# Fitting a helical minibinder to a DUF1515 protein

The site on this DUF1515 family protein from Nitratireductor is a long helical surface where leucine, isoleucine and valine sit among charged and polar side chains. A binder has to cover the greasy parts without stranding those neighbours away from water or hydrogen-bond partners.

Target sequence: MSEASVERTLGQILGELKGIDDRLMRADDSRAVVHRRLDEMSERLSHVEGEVEATKRTVDQIQPVADDMVKLRTQAVGAGTVGRWLIRFGIGVVTLASWIVAGYTWLTGRPPP

The starting binder has 72 residues, forming two helices joined by a short loop.

Starting sequence: DEIRKEIKRNLEEAAKLRARSITNISLNDELIEEAASISPSAEEQARIIRDSLKPDLRAIEKIAEALRKLLA

Here is the predicted structure of the unmutated complex.
Amino acid sequence: MSEASVERTLGQILGELKGIDDRLMRADDSRAVVHRRLDEMSERLSHVEGEVEATKRTVDQIQPVADDMVKLRTQAVGAGTVGRWLIRFGIGVVTLASWIVAGYTWLTGRPPP
Amino acid sequence: DEIRKEIKRNLEEAAKLRARSITNISLNDELIEEAASISPSAEEQARIIRDSLKPDLRAIEKIAEALRKLLA
Repeated sequence: MSEASVERTLGQILGELKGIDDRLMRADDSRAVVHRRLDEMSERLSHVEGEVEATKRTVDQIQPVADDMVKLRTQAVGAGTVGRWLIRFGIGVVTLASWIVAGYTWLTGRPPP
Repeated sequence: DEIRKEIKRNLEEAAKLRARSITNISLNDELIEEAASISPSAEEQARIIRDSLKPDLRAIEKIAEALRKLLA
């Protein structure tokens, strides 16, 4: 190779190395951004896991009571049918009373109290 | 002989960039593994960065070979 060809090649190589160096610096900066975001997500996830663990401890403290309530509710399911009938009956009584009041008003022409 | 010193200096610089590129690819591989269970978005971004460095690593290796031929 002539000296002029060598110098031209070295100029091109130097330009390419500088371009690669710049891209490597940008890649390093981009990786740091991604790493920082991942660290932030990891910290938030750890906080959420701590809250979940605290909630689990509260649930574990309540769970024996809830199991006892499930047993009582199982017995009360039979009684709950009666409760549903009482509610339906109460609605029926209110409806009937409303009808009686409406009928009384219509028959007498007197407004209810 | 000044040209040979310039070529040797550029070869050393290319070797430094090659080492930095390999390290950066390795660090992105670690980031990919770390992100895999936490954030698919971060995993994808790290893959993009890693994959962008591979052509440059090949270019550095070609430059180093060209510089060695000039020294010969």

All structures and outcomes here are computed, and none has been checked by experiment. Each mutant is built on the best design so far, the baseline, and compared with it. Replacements always refer to the binder.

## 1. I49Q and I63W

With I49Q and I63W, the binder is predicted to bind less strongly. Both isoleucines are in helix 2, I49 against target A27 and S30, and I63 against target I13 and L17. The mutant has no reliable pose, so its contacts are unknown. Glutamine may give up useful nonpolar surface, or tryptophan may be too bulky. Neither is kept.

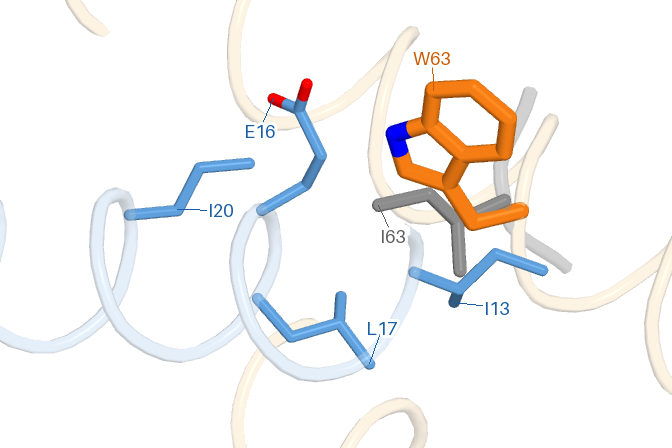
I63W beside target I13, E16, L17 and I20, with the old side chain gray, the new one orange and target residues blue. Only one of the repeated predictions is pictured each time, with dashes for its possible hydrogen bonds; the text goes by what most predictions agree on, which may be fewer bonds.

## 2. A14W and L31Y

The predicted effect of A14W and L31Y on binding is a large reduction. In helix 1, A14 only grazes target L17, while L31 rests on target V34 and H35. The mutant cannot be placed with confidence. Two large rings could hold the helices apart, though either might be enough. The baseline stays.

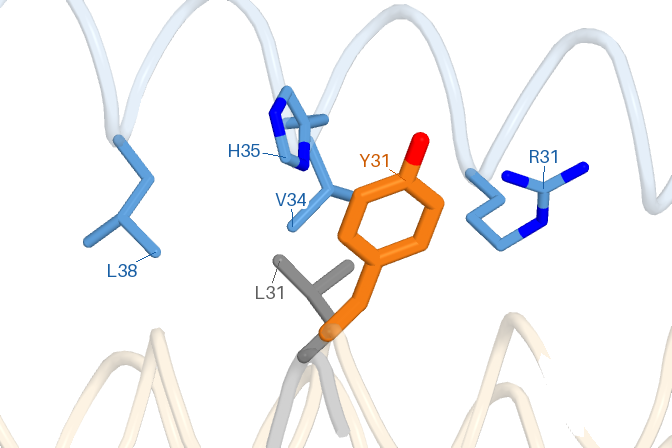
L31Y near target R31, V34, H35 and L38, with the mutant laid onto the earlier design's pose.

## 3. L31H and A35L

Introducing L31H and A35L sharply lowers predicted affinity, and both are dropped. The original residues sit a turn apart, L31 over target V34 and H35, and A35 against target L38. Again no trustworthy pose emerges. Crowding is plausible, since a rigid ring and a larger aliphatic group arrive on the same short stretch.

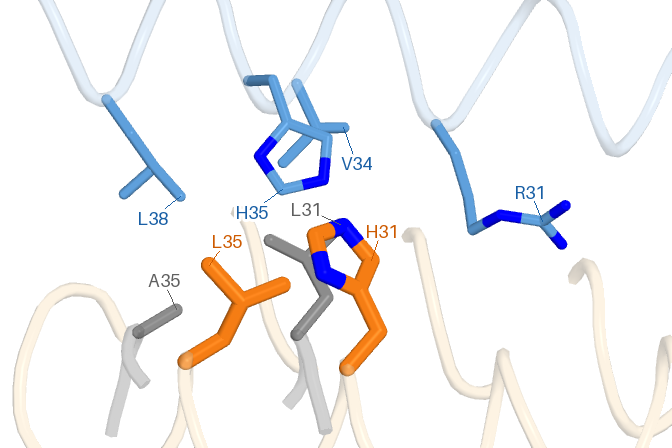
L31H and A35L with target R31, V34, H35 and L38.

## 4. I49K and L70M

Bottom line on I49K and L70M: poorer predicted binding. K49 hydrogen-bonds to target S30 but gives up isoleucine's packing with A27 and S30. Near the binder's C-terminus, M70 reaches target V6, where leucine only brushed target M1 and L10.

Elsewhere, binder S21 and L31 gain contact with target L24 and L38 respectively, and binder N24 hydrogen-bonds to target D28. Binder N28, S39 and Q45 lose target R31, M41 and V34. The gains apparently fail to cover the losses, and the mutant is discarded.

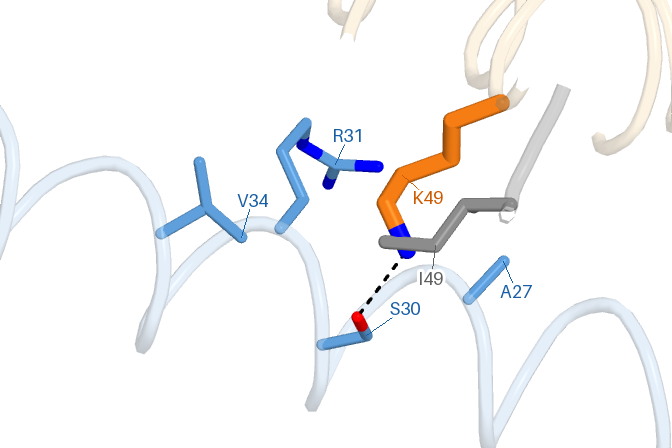
I49K with target A27, S30, R31 and V34.

## 5. I3N and A42L

Given I3N and A42L, the binder is expected to bind more strongly. Early in helix 2, A42 hardly reaches target V34 and L38. Leucine settles against both, plus target R37 and M41, although binder Q45 loses V34. At the N-terminus, N3 has only a faint contact with target E3, which isoleucine lay against.

Filling a hydrophobic gap at 42 is the likelier explanation, but the pair is not separated. Both replacements enter the baseline.

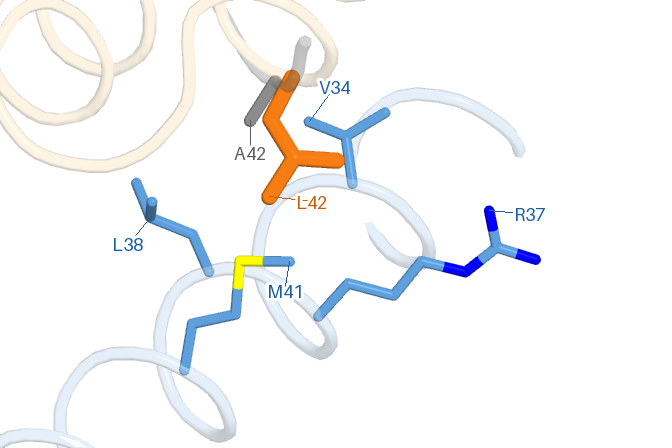
A42L among target V34, R37, L38 and M41.

## 6. A14F and R20Y

Judged against the new baseline, A14F and R20Y cause a large reduction in predicted binding. Binder R20, midway along helix 1, forms a salt bridge with target D21 and leans on target L24. Tyrosine cannot supply that charge, and phenylalanine puts another ring where A14 skims target L17. With no dependable pose, either remains a possible cause. Neither is retained.

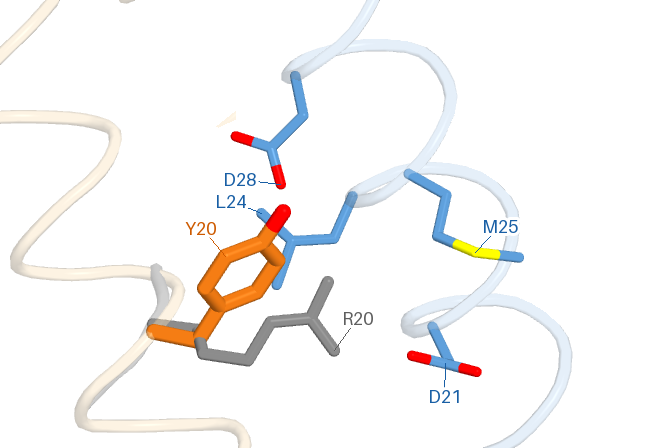
R20Y near target D21, L24, M25 and D28, with the mutant superimposed on the earlier design's pose.

## 7. L31N and L70I

Introducing L31N and L70I leaves predicted affinity about the same. N31 keeps leucine's contacts with target V34 and H35, adds target L38, and hydrogen-bonds to target H35 and the backbone of target R31. A small amide thus seems to fit this partly polar spot.

However, binder I38 loses target L38, and position 70 trades contact with target M1 for a light touch on T9. These may offset the new bonds. The baseline is unchanged.

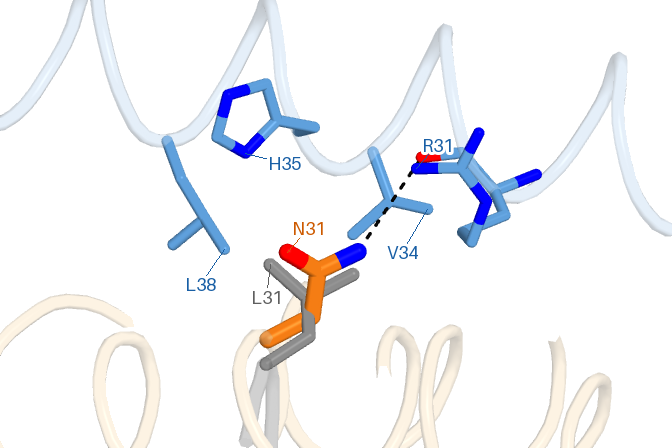
L31N with target R31, V34, H35 and L38.

## 8. L31N and L53V

Bottom line on L31N and L53V: improved predicted binding. N31 makes the same hydrogen bonds as before, and binder I38 again leaves target L38. In helix 2, V53 keeps leucine's contact with target L24 but no longer reaches A27.

The contrast with mutant 7 suggests that the accompanying replacement matters. Perhaps a shorter residue at 53 lets the helices settle, though a lost contact does not itself explain a gain. Both are carried forward.

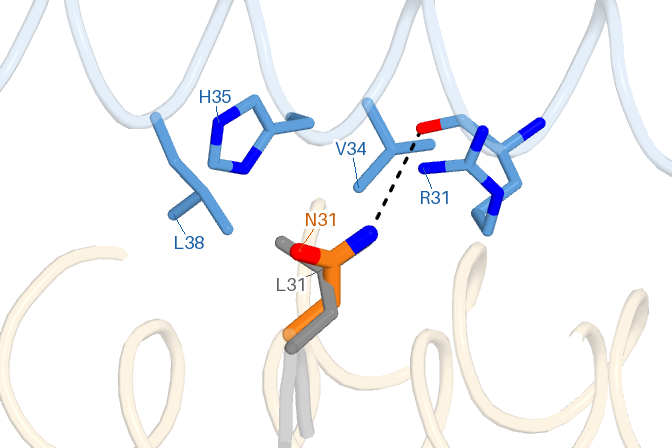
L31N beside target R31, V34, H35 and L38.

## 9. R20L and A35K

If the binder takes R20L and A35K, it is predicted to bind far less strongly. In this baseline, R20 forms salt bridges with target D21 and D28, which leucine cannot do. Lysine, meanwhile, puts a long, charged chain where A35 meets target L38. No convincing pose is found. Both changes look chemically unfavorable, but their shares are unknown, and both are dropped.

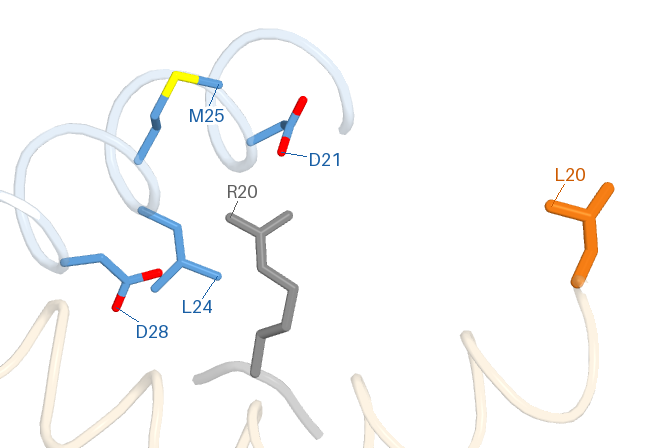
R20L near target D21, L24, M25 and D28, with the mutant overlaid on the earlier design's pose.

## 10. R20K and L42M

The computed effect of R20K and L42M on binding is roughly neutral. K20 still touches target L24 but makes neither salt bridge, and binder N24 loses its hydrogen bond to target D28. M42 keeps target R37, L38 and M41 while letting go of V34.

Those particular salt bridges therefore appear dispensable. Lysine may suffice because it keeps a flexible, positive side chain near the aspartates, unlike tyrosine or leucine. The baseline retains R20 and L42.

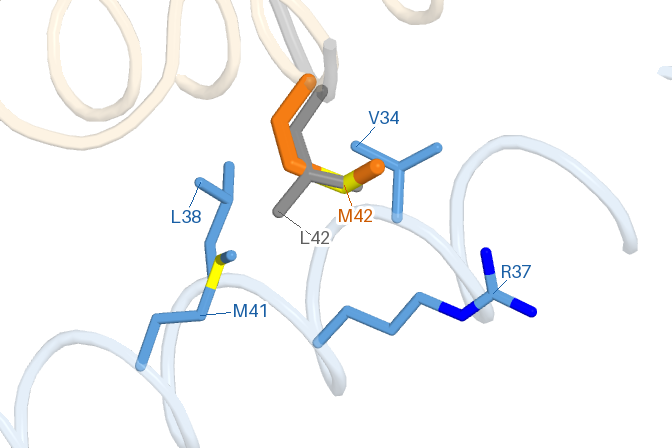
L42M with target V34, R37, L38 and M41.

## 11. E2H and N10L

Introducing E2H and N10L raises predicted affinity. Neither residue at position 2 has a lasting target contact. In helix 1, N10 meets only target L17, whereas the new leucine lies against target L10, L14 and L17. Binder E6 also gains contact with target L10.

Exchanging an amide for hydrocarbon beside a row of leucines probably explains the gain, though an indirect contribution from E2H is possible. Both join the baseline.

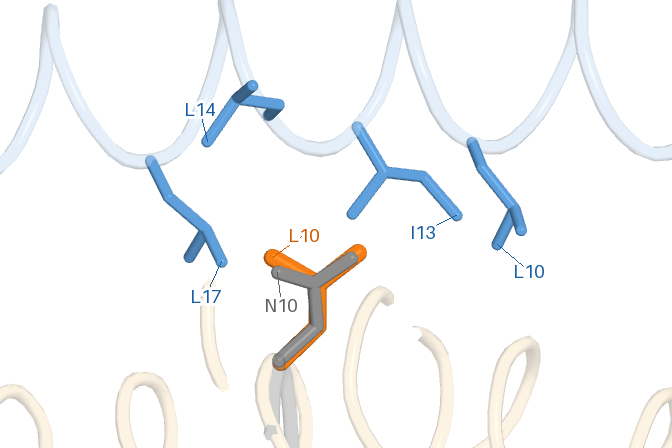
N10L facing target L10, I13, L14 and L17.

## 12. L27I and L67V

Bottom line on L27I and L67V: poorer predicted binding, so neither stays. Both keep their partners, position 27 in helix 1 touching target R31 and position 67 in helix 2 touching target I13. Binder N31, however, loses target V34 and its hydrogen bond to the backbone of target R31. The β-branched side chains may shift how the helices sit, disturbing a contact beyond the replaced positions.

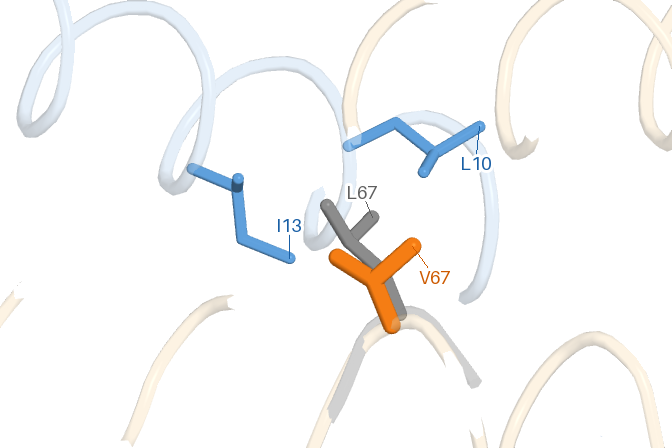
L67V with target L10 and I13.

## 13. E6F and E34R

With E6F and E34R, the binder is expected to bind about as strongly. F6 touches target L10, as glutamate did. Late in helix 1, E34 lies on target L38, close to the like charge of target D39. Arginine keeps the packing, forms a salt bridge with D39 and hydrogen-bonds to target S42.

The chemistry looks better, but water may compete well for these polar groups. Neither replacement is adopted.

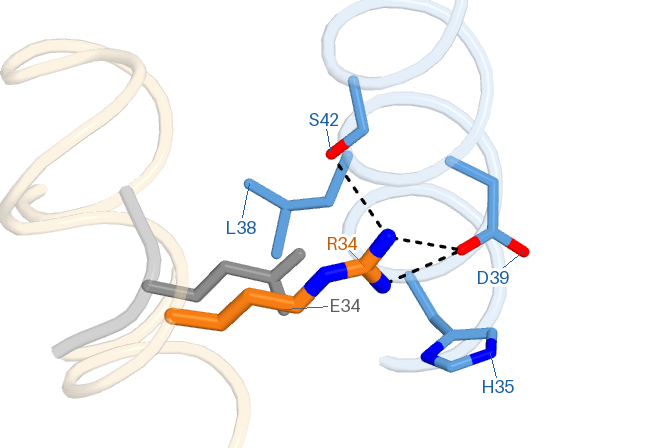
E34R with target H35, L38, D39 and S42.

## 14. E34R and S41E

The predicted effect of E34R and S41E is essentially neutral. R34 again pairs with target D39 and S42, and now also hydrogen-bonds to the backbone of target L38. Position 41, at the start of helix 2, has no steady target contact as serine or glutamate. With a partner so uninvolved, the charge reversal itself seems to offer little. The baseline holds.

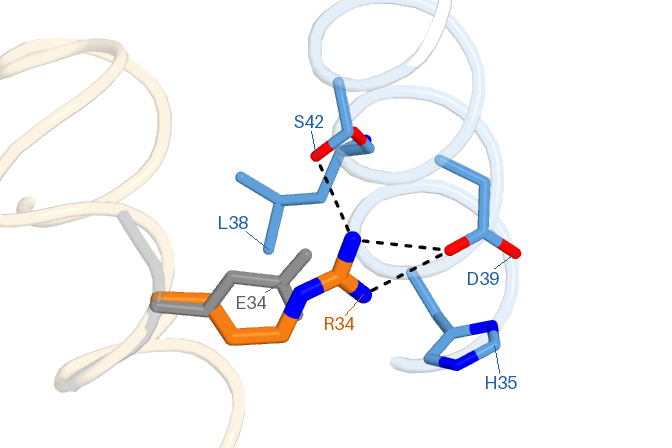
E34R beside target H35, L38, D39 and S42.

## 15. A46I and I60V

Introducing A46I and I60V into helix 2 lowers predicted affinity. I46 makes firm contact with target V34, which alanine only skimmed, and the shorter V60 still meets target I20. But binder N31 loses target V34, H35 and its bond to the R31 backbone.

I46 may compete with N31 for space around V34, though thinner packing at 60 could also contribute. Both are discarded.

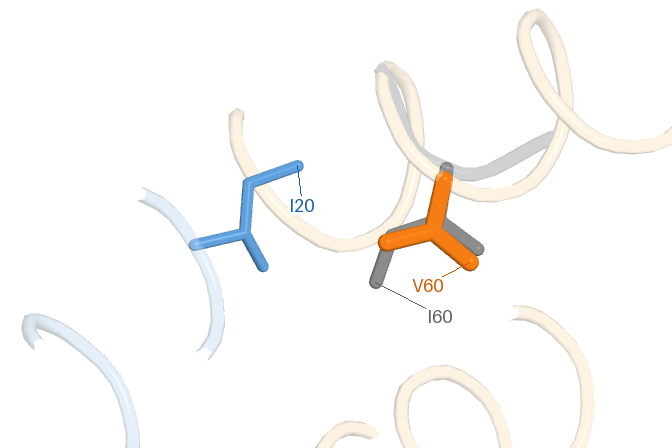
I60V next to target I20.

## 16. I38L and I49N

Bottom line on I38L and I49N: predicted binding is little changed. At the end of helix 1, position 38 switches from target M41 and L45 to target L38. N49 only brushes target S30, R31 and V34, in place of isoleucine's packing with A27 and S30. Binder Q45 regains target V34, while V53 loses target L24.

Position 49 can evidently be polar in this combination, so polarity alone is unlikely to explain mutants 1 and 4. The baseline is kept.

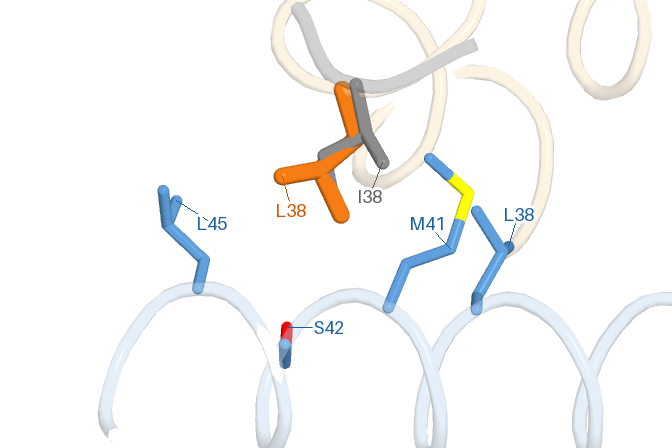
I38L with target L38, M41, S42 and L45.

## 17. E34R and L70I

If the binder carries E34R and L70I, it is predicted to bind about as strongly. R34 once more rests on target L38 and bonds to D39 and S42. Position 70 stays peripheral, with leucine grazing target M1, T9 and L10, and isoleucine grazing V6 and T9. Neither replacement has appeared in an improved mutant, and neither is kept.

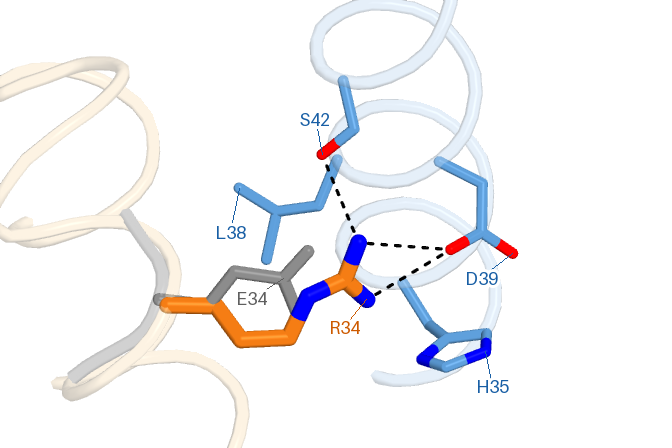
E34R alongside target H35, L38, D39 and S42.

## 18. I7A and A66T

The modelled effect of I7A and A66T on binding is about neutral. Shortening I7 in helix 1 leaves only slight contact with target L10. In helix 2, T66 just reaches target T9 and I13, where alanine had no steady partner. Binder L10 gains target I13, and binder A14 closes on target L17, possibly making up for the lost bulk. The baseline stands.

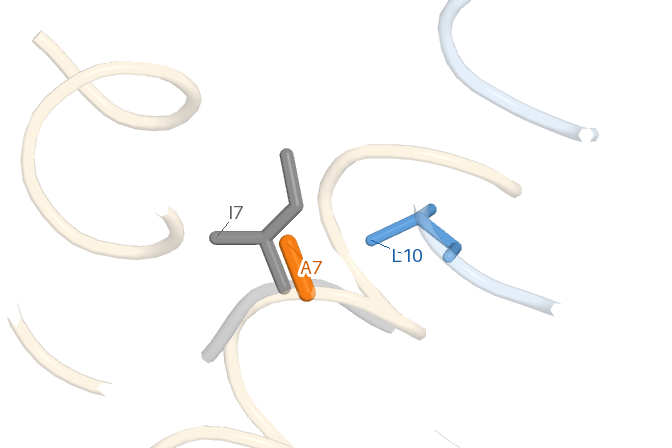
I7A beside target L10.

## What this target wants

The best design is mutant 11, carrying E2H, I3N, N10L, L31N, A42L and L53V. It has a confidently modelled interface and is predicted to bind far better than the start.

Final sequence: DHNRKEIKRLLEEAAKLRARSITNISLNDENIEEAASISPSLEEQARIIRDSVKPDLRAIEKIAEALRKLLA

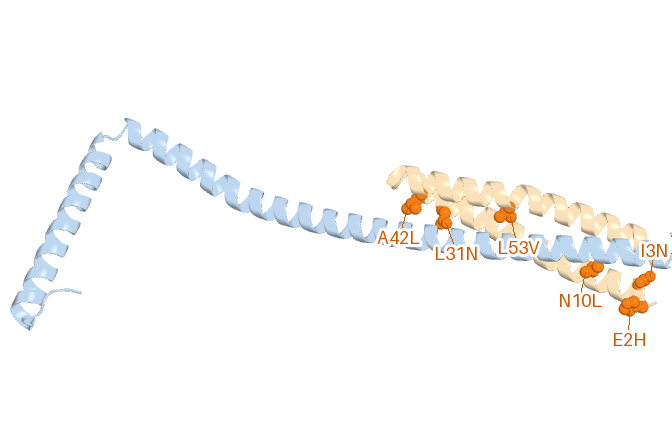
The whole final complex, with the target pale blue, the binder pale orange and side chains that differ from the start as orange spheres.

The predictions favor aliphatic side chains along the target's hydrophobic stripe. Binder L10 covers target L10, L14 and L17, and binder L42 covers target V34, R37 and L38, with methionine also tolerated at 42. Binder L17, V53, I60, I63 and L67 cover the intervening stretch from target I13 to L24.

At binder position 31, the predictions favor a small amide that can hydrogen-bond to target H35 and the R31 backbone, paired with valine at 53. Position 20 seems to suit arginine or lysine near target D21 and D28, while binder D56 pairs with target R23. An extra salt bridge from position 34 brings no clear predicted benefit, and positions 6, 7 and 70 look forgiving.

The predictions argue against rings at binder positions 14 and 31, larger residues at 35, an uncharged residue at 20 and changes that pull N31 away from its partners. Since every replacement is tested in a pair, these remain inferences about the individual positions.